# Antibody substitutions against a putative transcription termination protein

Target, a putative nucleic-acid-binding protein from Thermodesulfobacteriota implicated in transcription termination (possibly one domain of it): MGKGKHVPIRTCIFCGRKMAKYELLRLVLDDEKRPIWDRKKCLPGRGAYVCPRDECLRKLETQKGRRRLAKAFRGRLARENPELFKVLIEAAGGQDKYDQNQDL

Starting antibody Fv: VH: EVQLVQSGAEVKKPGDSLKISCKGSGYSFTKSHIGWVRQKPGKGLEWMGIIYPGDSDTRYSPSSLGQVSISVDKSISTAYLQWSSLKASDTAMYYCAREGPQKSYSALSDEFDYWGQGTLVTVSS VL: QSVLTQPPSVSAAPGQKVTISCSGSNSNVGFFYVSWYQQLPETAPKLLIYENNKRPSGIPDRFSGSKSGTSATLGITGLQTGDEADYYCGTFDLRRLRTVFGTGTKVTVL

The predicted pose of the binder on its target:
């Protein structure tokens, strides 16, 4: 049946790789124009997508990476959100170090 | 007030198709995820997959991918779990459950706050 | 191989306290809020604890939750025969990008 036939594709804003939407982390702006993680992919608004790989997530800590994120939101980003991104970076970094099992 | 009401028990043979349902009421159906959780006889809870009815965005566990199909009919606030060819190992209780909505600051939250009563599926010759 | 490990069973006399552990990893219990579910015999699971230690309306305060490092704990004080059930922890797992449930713990009142 055609479910897997029409998998939505999105592009990581940092590495440019095209991947299935379900393999990417979705970021949106909240009412205060802060970038937040839309983990459940249900929040309204324009989305920016990022690989969960350490290399892509670490760019959220750099000014160049934050400027790339602001460009993805067409200049509407007004505040940073370091706490959520910090958690994601630490979790992804540890996960990458332990990701040697193909069952994942 | 929130309720998830599932279709009745099913007795099937290997190779049969089956579609079971979960009707949500008392909330905005398109604004919350519906997950499906399997419990084989005498075993624990196993997450099978989840769907966001607002846009039908769907995710499956590795063991469910390609084995079942999750869908919704928004017009009647109903989610479905469907098999094209049942196996004896599909004998289990199947629950639908509503996942709590993500708030702006609660991306770390993960809970199923309301559950259907379950649909027992028995597959035997 | 289970992602979240719980003891298979715990038991105590009425009025006593039991605790149930849920052992995970940095990619789940260590970073995401933990929920607990009670499944009474022949019934659907019910949300018992969410966001590590919060109780939904109607859940008495003798049920409590806590988390330290990569382990979460459900506590039940004042144990009653109506508490005999299976208990499951659950949380999000970043490696699997989905909810994972614990192996389940049967509570018996002696």
């Amino acid at each position: 049946m055609g479910k897997g036939k029409h998998v939505p594709i999105r592009t990581c804003i940092f590495c440019g790789r095209k991947m299935a939407k379900y393999e990417l982390l979705r970021l949106v702006l909240d009412d205060e124009k802060r970038p937040i993680w839309d983990r459940k992919k249900c929040l309204p608004g324009r989305g920016a997508y990022v690989c969960p790989r350490d290399e892509c997530l670490r760019k959220l800590e750099t000014q160049k990476g934050r400027r790339r994120l602001a460009k993805a939101f067409r200049g509407r980003l007004a505040r940073e959100n370091p706490e959520l991104f910090k958690v994601l970076i630490e979790a992804a970094g540890g996960q990458d170090k332990y990701d040697q099992n193909q069952d994942l | 007030e929130v309720q998830l009401v599932q279709s009745g028990a099913e007795v099937k043979k290997p190779g049969d198709s089956l579609k079971i349902s979960c009707k949500g009421s008392g909330y905005s159906f398109t604004k919350s995820h519906i997950g499906w959780v399997r419990q084989k006889p005498g075993k624990g809870l196993e997450w099978m997959g989840i769907i966001y009815p607002g846009d039908s965005d769907t995710r499956y566990s590795p063991s469910s991918l390609g084995q079942v199909s999750i869908s919704v009919d928004k017009s009647i606030s109903t989610a479905y779990l469907q098999w094209s060819s049942l196996k004896a190992s599909d004998t289990a209780m199947y629950y639908c459950a509503r996942e709590g909505p993500q708030k702006s600051y609660s991306a770390l939250s993960d809970e199923f706050d309301y559950w259907g009563q379950g649909t027992l599926v028995t597959v035997s010759s | 191989q289970s992602v979240l490990t719980q003891p298979p069973s715990v038991s105590a006399a009425p009025g006593q306290k039991v605790t149930i552990s849920c052992s995970g990893s940095n990619s789940n219990v260590g970073f995401f809020y933990v929920s607990w579910y009670q499944q009474l015999p022949e019934t659907a699971p019910k949300l018992l604890i969410y966001e590590n230690n919060k109780r939904p309306s109607g859940i008495p305060d003798r049920f409590s939750g806590s988390k330290s490092g990569t382990s979460a704990t459900l506590g039940i004080t004042g144990l009653q025969t109506g508490d005999e059930a299976d208990y499951y922890c659950g949380t999000f797992d970043l490696r699997r990008l989905r909810t994972v449930f614990g192996t389940g713990t049967k509570v018996t009142v002696l």

The starting heavy chain lay along the target's loop from Asp38 to Cys42. The light chain covered the strand residue Trp37 and a helical face bearing Val87, Ala91 and Ala92. Numbering is sequential along each chain, and antibody residues are labelled heavy or light.

All structures and binding outcomes here were predicted by computation, not measured. Each variant was made from the baseline, the best design up to that point.

## Light Arg95Phe

Light Arg95, in CDR-L3, only grazed target Tyr98. Phenylalanine left the predicted hold on the target about as it was, and the baseline stood. The ring packed against target Pro52, Ala92 and Gln95, but these contacts brought no evident gain.

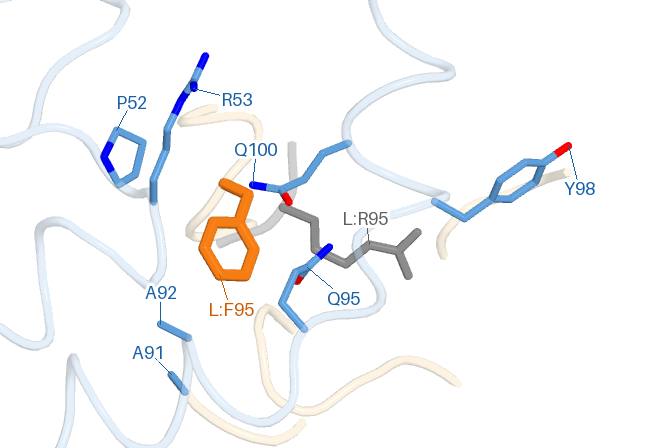
Light Arg95Phe near target Pro52, Ala92 and Gln95, with the old side chain gray, the new one orange and target residues blue. These views use one predicted model apiece and draw its polar contacts as dashes; some don't hold up in repeat predictions, and the text doesn't count them.

## Heavy Ser104Tyr

Heavy Ser104, in CDR-H3, brushed target Ile36. Tyrosine made for an essentially unchanged binder in the prediction and was not kept. It also just skimmed Ile36, suggesting that this position offered little to pack against.

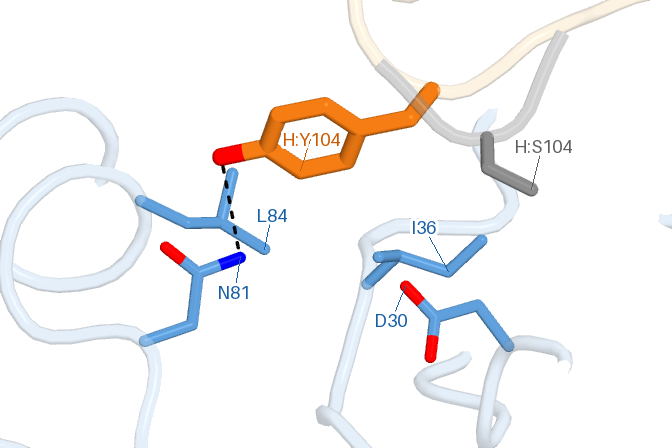
Heavy Ser104Tyr near target Ile36, Asn81 and Leu84.

## Heavy Asp57Lys

Heavy Asp57, in CDR-H2, sat at the fringe of target Lys21 and Lys41. The lysine variant was predicted to bind far less tightly than the baseline and was dropped. It had no reliable docked position. Placing a positive charge beside two lysines probably turned attraction into repulsion.

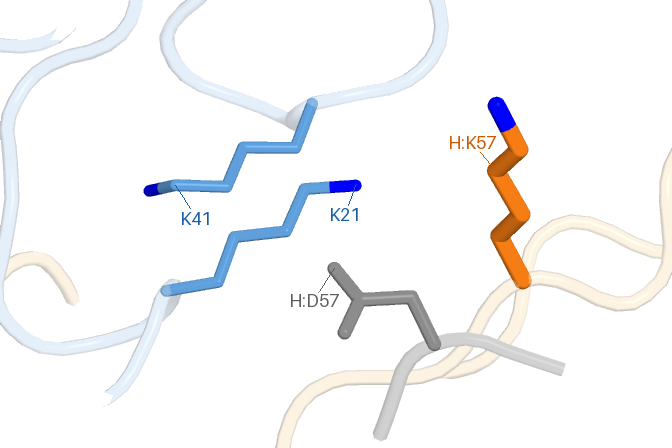
Heavy Asp57Lys beside target Lys21 and Lys41.

## Heavy Asp110Trp

Heavy Asp110, in CDR-H3, formed a salt bridge with target Arg39. Tryptophan left the modelled hold much looser and was discarded. The antibody could no longer be placed with confidence. The charge pair was necessarily gone, and the large indole may also have crowded the loop.

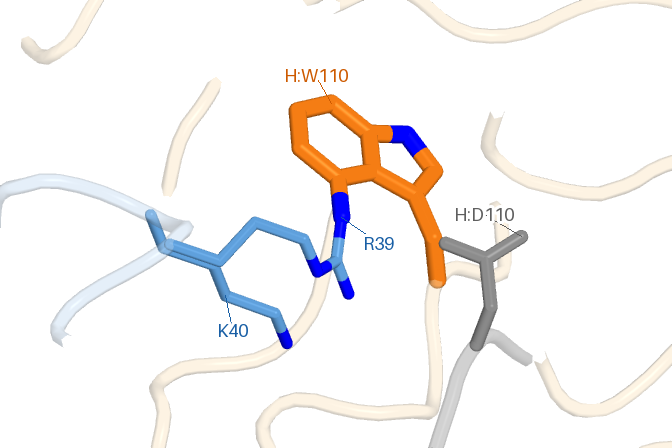
Heavy Asp110Trp beside target Arg39 and Lys40.

## Light Phe31His

Light Phe31, in CDR-L1, rested on target Val87 and Ala91. Histidine made for a better predicted binder and entered the baseline. It kept that packing and added contact with target Glu90, including a hydrogen bond, while light Phe32 reached Ala91. A ring with a polar group seemed to suit this spot, where nonpolar surface adjoined a carboxylate.

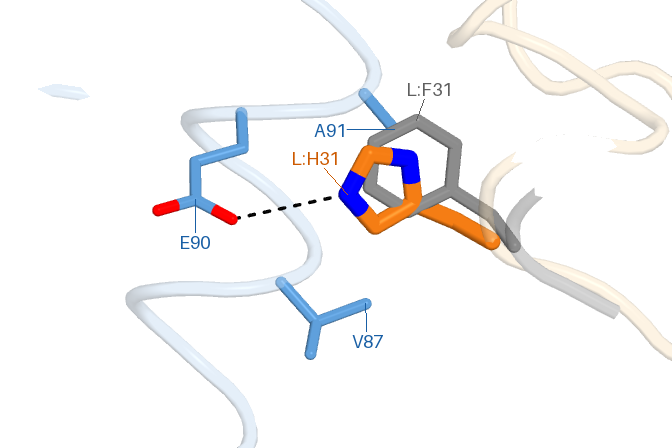
Light Phe31His against target Val87, Glu90 and Ala91.

## Light His31Tyr with light Leu94Phe

Light His31 lay against target Val87, Glu90 and Ala91 and hydrogen-bonded to Glu90. Light Leu94, in CDR-L3, touched target Leu25, Trp37, Ala91 and Ala92. The variant carrying tyrosine and phenylalanine, respectively, was predicted to bind more tightly, and both were carried forward.

Light Tyr31 reproduced the histidine's contacts. Light Phe94 kept the leucine's partners and extended to target Pro52, Leu57 and Leu88, although light Leu97 lost touch with target Leu24. Fuller occupation of a hydrophobic pocket was a plausible cause, but this variant could not separate the two substitutions.

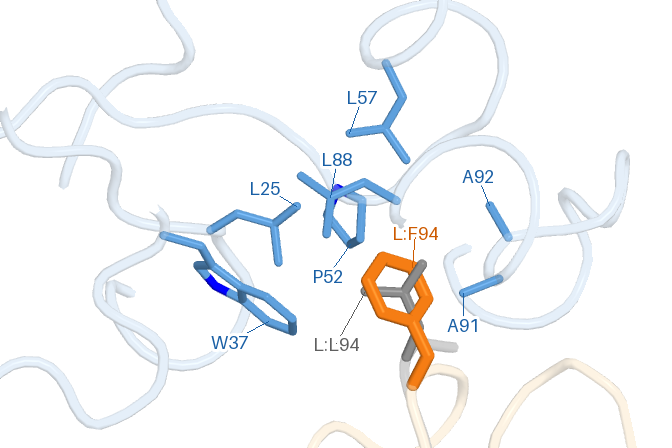
Light Leu94Phe among target Leu25, Trp37, Pro52, Leu57, Leu88, Ala91 and Ala92.

## Heavy Leu108Phe

Heavy Leu108, in CDR-H3, hardly reached target Val87. Phenylalanine left the predicted hold far tighter and joined the baseline. The ring packed on target Trp37, Leu84 and Val87, and heavy Arg59 regained a hydrogen bond to the backbone of target Tyr22. The larger side chain probably buried a nonpolar patch between strand and helix that leucine had left open.

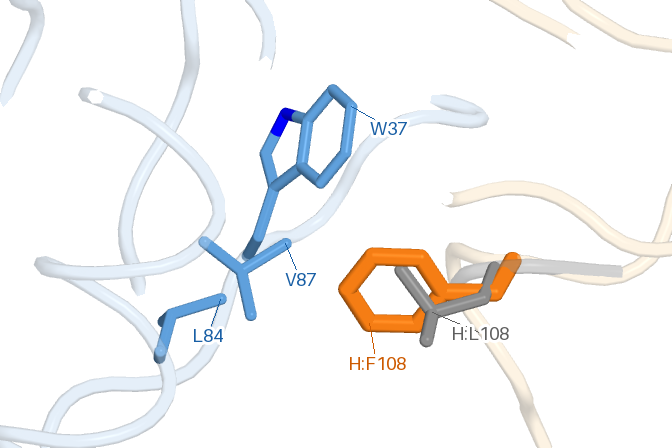
Heavy Leu108Phe against target Trp37, Leu84 and Val87.

## Light Phe94Leu

Light Phe94 occupied the pocket lined by target Leu25, Trp37, Pro52, Leu57, Leu88, Ala91 and Ala92. Returning to leucine made for a worse predicted binder, so phenylalanine stayed. Contact with Pro52, Leu57 and Leu88 disappeared, as did a hydrogen bond from light Ser27 to the backbone of Ala91. This isolated the value of Phe94, which likely came from its deeper reach.

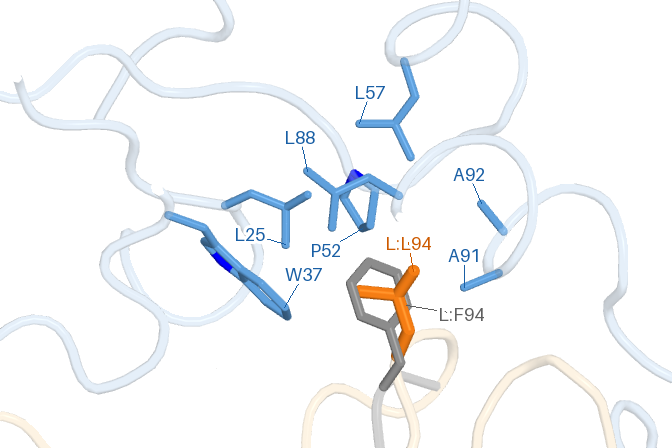
Light Phe94Leu among target Leu25, Trp37, Pro52, Leu57 and Leu88.

## Heavy Tyr105Gly with light Leu97Tyr

In this baseline, heavy Tyr105 of CDR-H3 packed on target Asp38, Lys40, Cys42 and Leu43. It also hydrogen-bonded to Asp38 and to the backbone of Arg39 and Lys40. Light Leu97, in CDR-L3, touched target Glu23. With glycine and tyrosine in their respective places, the variant was expected to bind far less tightly and was set aside.

Heavy Gly105 made no lasting contact, and light Tyr97 lay on target Leu25 and Trp37. The antibody shifted, and light Ser27 lost its hydrogen bond. Removing so well-connected a tyrosine was a likely cause, though the two effects were confounded.

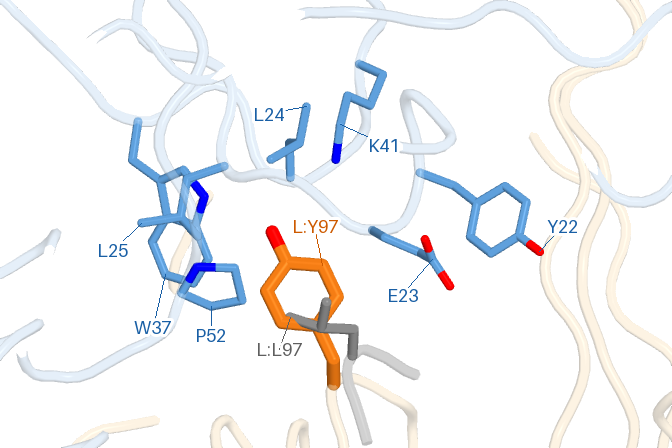
Light Leu97Tyr near target Glu23, Leu25 and Trp37.

## Heavy Asp110Trp on the updated baseline

Heavy Asp110 now made only glancing contact with target Arg39. Tryptophan again left the computed hold much looser and was not adopted. No dependable binding position emerged. With no salt bridge to lose this time, excess bulk or a disturbed CDR-H3 conformation better explained both results.

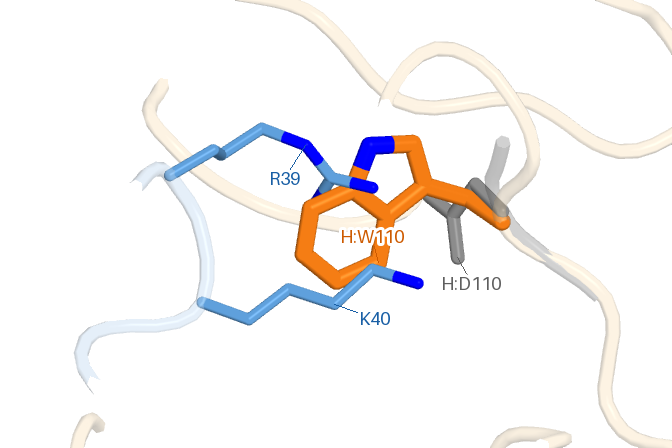
Heavy Asp110Trp, laid onto the earlier design's pose, beside target Arg39 and Lys40.

## Heavy Tyr52Glu

Heavy Tyr52, in CDR-H2, packed on target Cys42. Glutamate made for a far worse predicted binder and was rejected. It found no stable partner, heavy His33 lost Cys42, and heavy Arg59 lost its bond to target Tyr22. A new salt bridge between heavy Asp55 and target Lys21 did not compensate. Despite the lysines nearby, this position apparently needed packing more than negative charge.

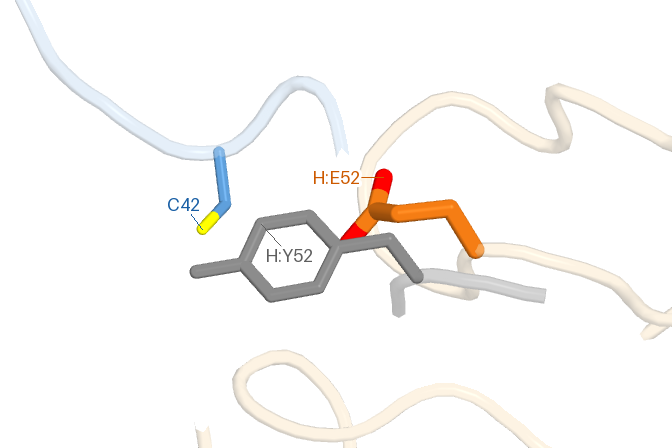
Heavy Tyr52Glu beside target Cys42.

## Heavy Tyr105Trp

Heavy Tyr105 held the target's Asp38 to Leu43 loop through packing and hydrogen bonds. Taken alone, tryptophan was predicted to weaken binding greatly, and tyrosine was retained.

The antibody shifted, with the indole lying instead on target Ile36, Asn81, Glu83 and Leu84. Heavy Gln102 and Asp110 gained polar contacts, but heavy Arg59 let go of target Tyr22 and heavy Ala107 of target Trp37. The loop site probably required tyrosine's particular shape and hydroxyl.

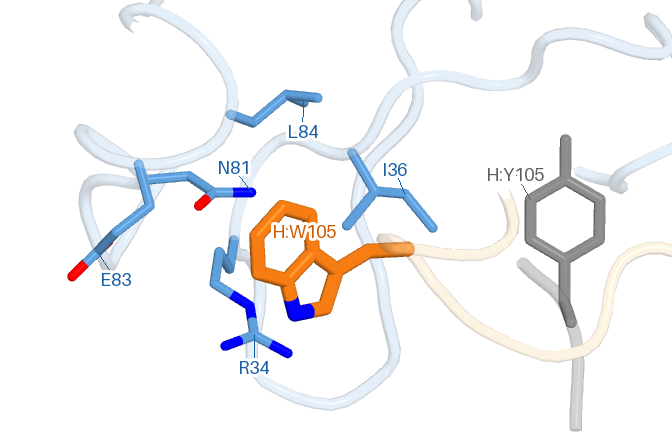
Heavy Tyr105Trp, with the old binder laid onto the new pose, near target Ile36, Asn81, Glu83 and Leu84.

## Light Phe94Ile

Light Phe94 reached into the pocket as far as target Pro52, Leu57 and Leu88. Isoleucine left the predicted hold looser and was not kept. It touched only target Trp37, Ala91 and Ala92. The antibody moved and lost the light Ser27 hydrogen bond, while light Arg95 bonded to the backbone of target Gly94 and light Arg96 paired with target Asp99. Like leucine, isoleucine seemed too small for the pocket.

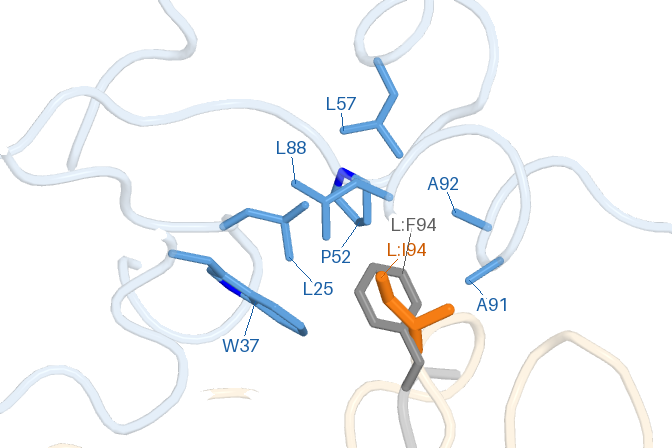
Light Phe94Ile among target Trp37, Pro52, Leu57, Leu88, Ala91 and Ala92.

## Heavy Tyr105Phe with light Ser27Asn

Heavy Tyr105 was hydrogen-bonded into the target loop around Asp38, and light Ser27, in CDR-L1, to the backbone of target Ala91. Phenylalanine and asparagine together made for a much worse modelled binder, and neither was kept.

In a shifted complex, heavy Phe105 lay on target Ile36 and Val87, and light Asn27 bonded to the backbone of target Ala92. Some contacts formed elsewhere, but heavy Arg59, Ala107 and Phe108 lost target Tyr22, Trp37 and Leu84, respectively. The ring's departure from the loop suggested that the hydroxyl had anchored it, although asparagine could have contributed to the decline.

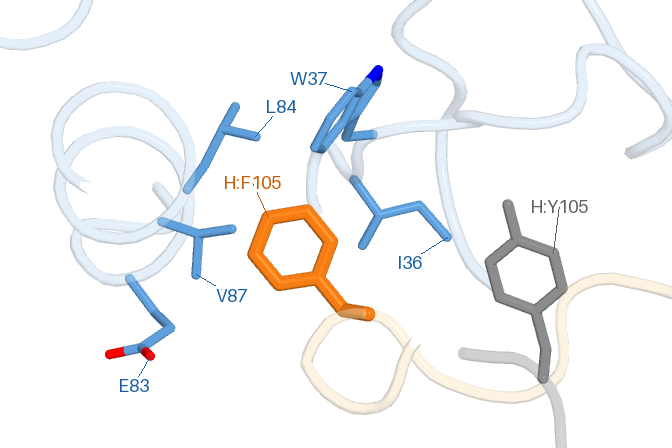
Heavy Tyr105Phe, with the old binder laid onto the new pose, near target Ile36, Trp37 and Val87.

## Light Ser27Gly

Light Ser27 hydrogen-bonded to the backbone of target Ala91. The glycine variant was expected to bind far less tightly than the baseline, so serine remained. Glycine merely brushed target Ala91 and Gln95. Heavy Asp110 regained its salt bridge, but heavy Arg59, Ala107 and Phe108 lost target Tyr22, Trp37 and Val87, respectively. Losing the hydroxyl and making CDR-L1 more flexible may both have mattered, though the local contacts did not explain such distant effects.

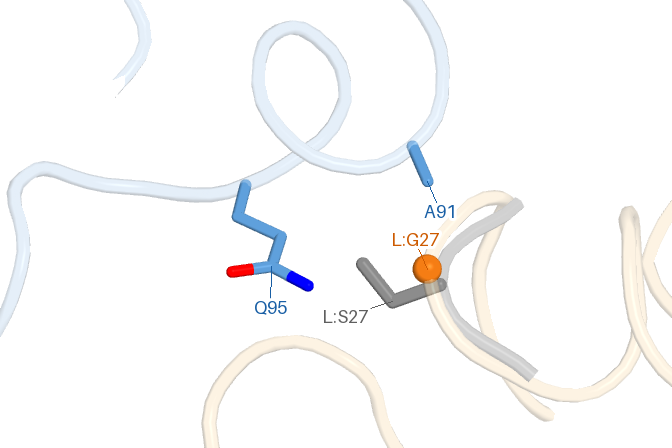
Light Ser27Gly beside target Ala91 and Gln95.

## Light Leu97Tyr

Light Leu97 rested on target Glu23. Tyrosine, this time on its own, left the predicted hold looser and was passed over. It packed on target Leu24, Trp37 and Pro52 and hydrogen-bonded to the Leu24 backbone, while light Arg96 paired with target Asp103. These added contacts did not account for the decline. The loss was milder than with heavy Tyr105Gly included, suggesting that the glycine had done harm of its own.

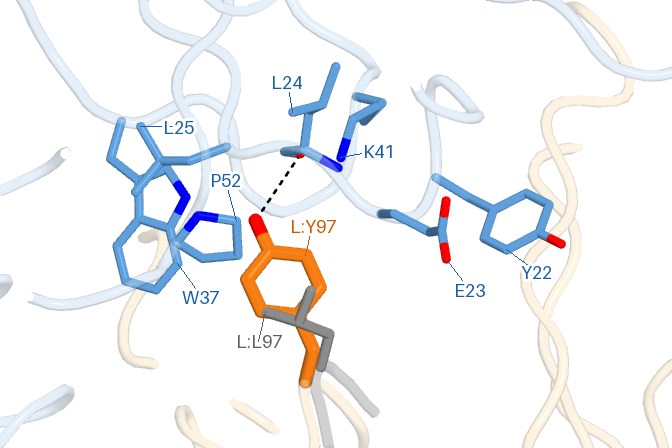
Light Leu97Tyr near target Glu23, Leu24, Trp37 and Pro52.

## Heavy His33Ile

Heavy His33, in CDR-H1, packed on target Lys40 and Cys42 and hydrogen-bonded to the Lys40 backbone. Isoleucine made for a far worse predicted binder and was dropped. The complex had no trustworthy arrangement, possibly because a branched nonpolar side chain could not satisfy that backbone group.

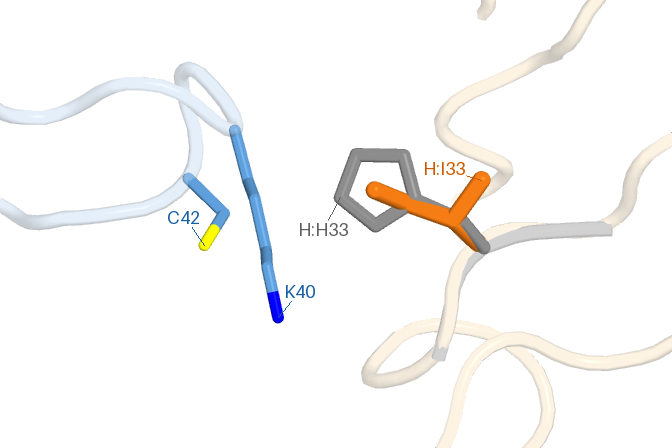
Heavy His33Ile, laid onto the earlier design's pose, beside target Lys40 and Cys42.

## The final design

The best design was the baseline established by heavy Leu108Phe, which also carried light Phe31Tyr and Leu94Phe. It was predicted to bind far better than the start, with a confidently modelled interface.

Final sequences: VH: EVQLVQSGAEVKKPGDSLKISCKGSGYSFTKSHIGWVRQKPGKGLEWMGIIYPGDSDTRYSPSSLGQVSISVDKSISTAYLQWSSLKASDTAMYYCAREGPQKSYSAFSDEFDYWGQGTLVTVSS VL: QSVLTQPPSVSAAPGQKVTISCSGSNSNVGYFYVSWYQQLPETAPKLLIYENNKRPSGIPDRFSGSKSGTSATLGITGLQTGDEADYYCGTFDFRRLRTVFGTGTKVTVL

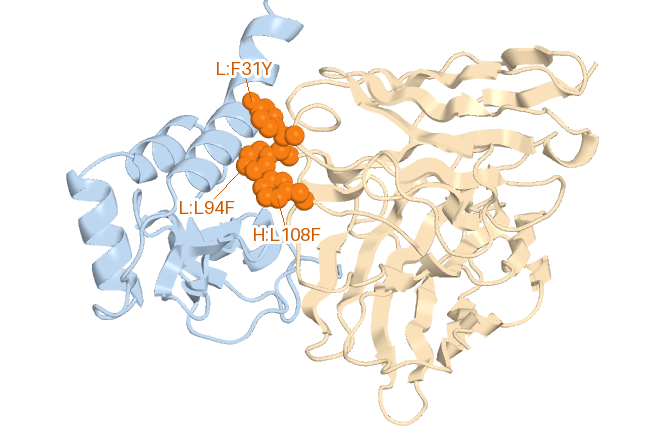
The whole final complex, with the target pale blue, the antibody pale orange and the side chains that differ from the start as orange spheres.

## What the predictions favored

On the nonpolar surface around target Trp37, the predictions favored aromatic rings: phenylalanine at heavy 108 against target Leu84 and Val87, and at light 94 reaching target Pro52, Leu57 and Leu88. The smaller aliphatic residues tried there fared worse. Along the helix, they favored a hydrogen-bonding ring at light 31 beside target Glu90, and serine at light 27 for the backbone of target Ala91.

At the target's Asp38 to Leu43 loop, they favored keeping heavy His33 and Tyr105 for combined packing and hydrogen bonding, and heavy Tyr52 against target Cys42. Heavy Asp57, which paired with target Lys21 in the final model, suited that basic edge.

The predictions argued against positive charge at heavy 57, glutamate at heavy 52, tryptophan at heavy 105 or 110, and tyrosine at light 97. Rings at light 95 and heavy 104 changed little, so added bulk appeared to pay only where it filled a nonpolar gap and preserved the surrounding contacts.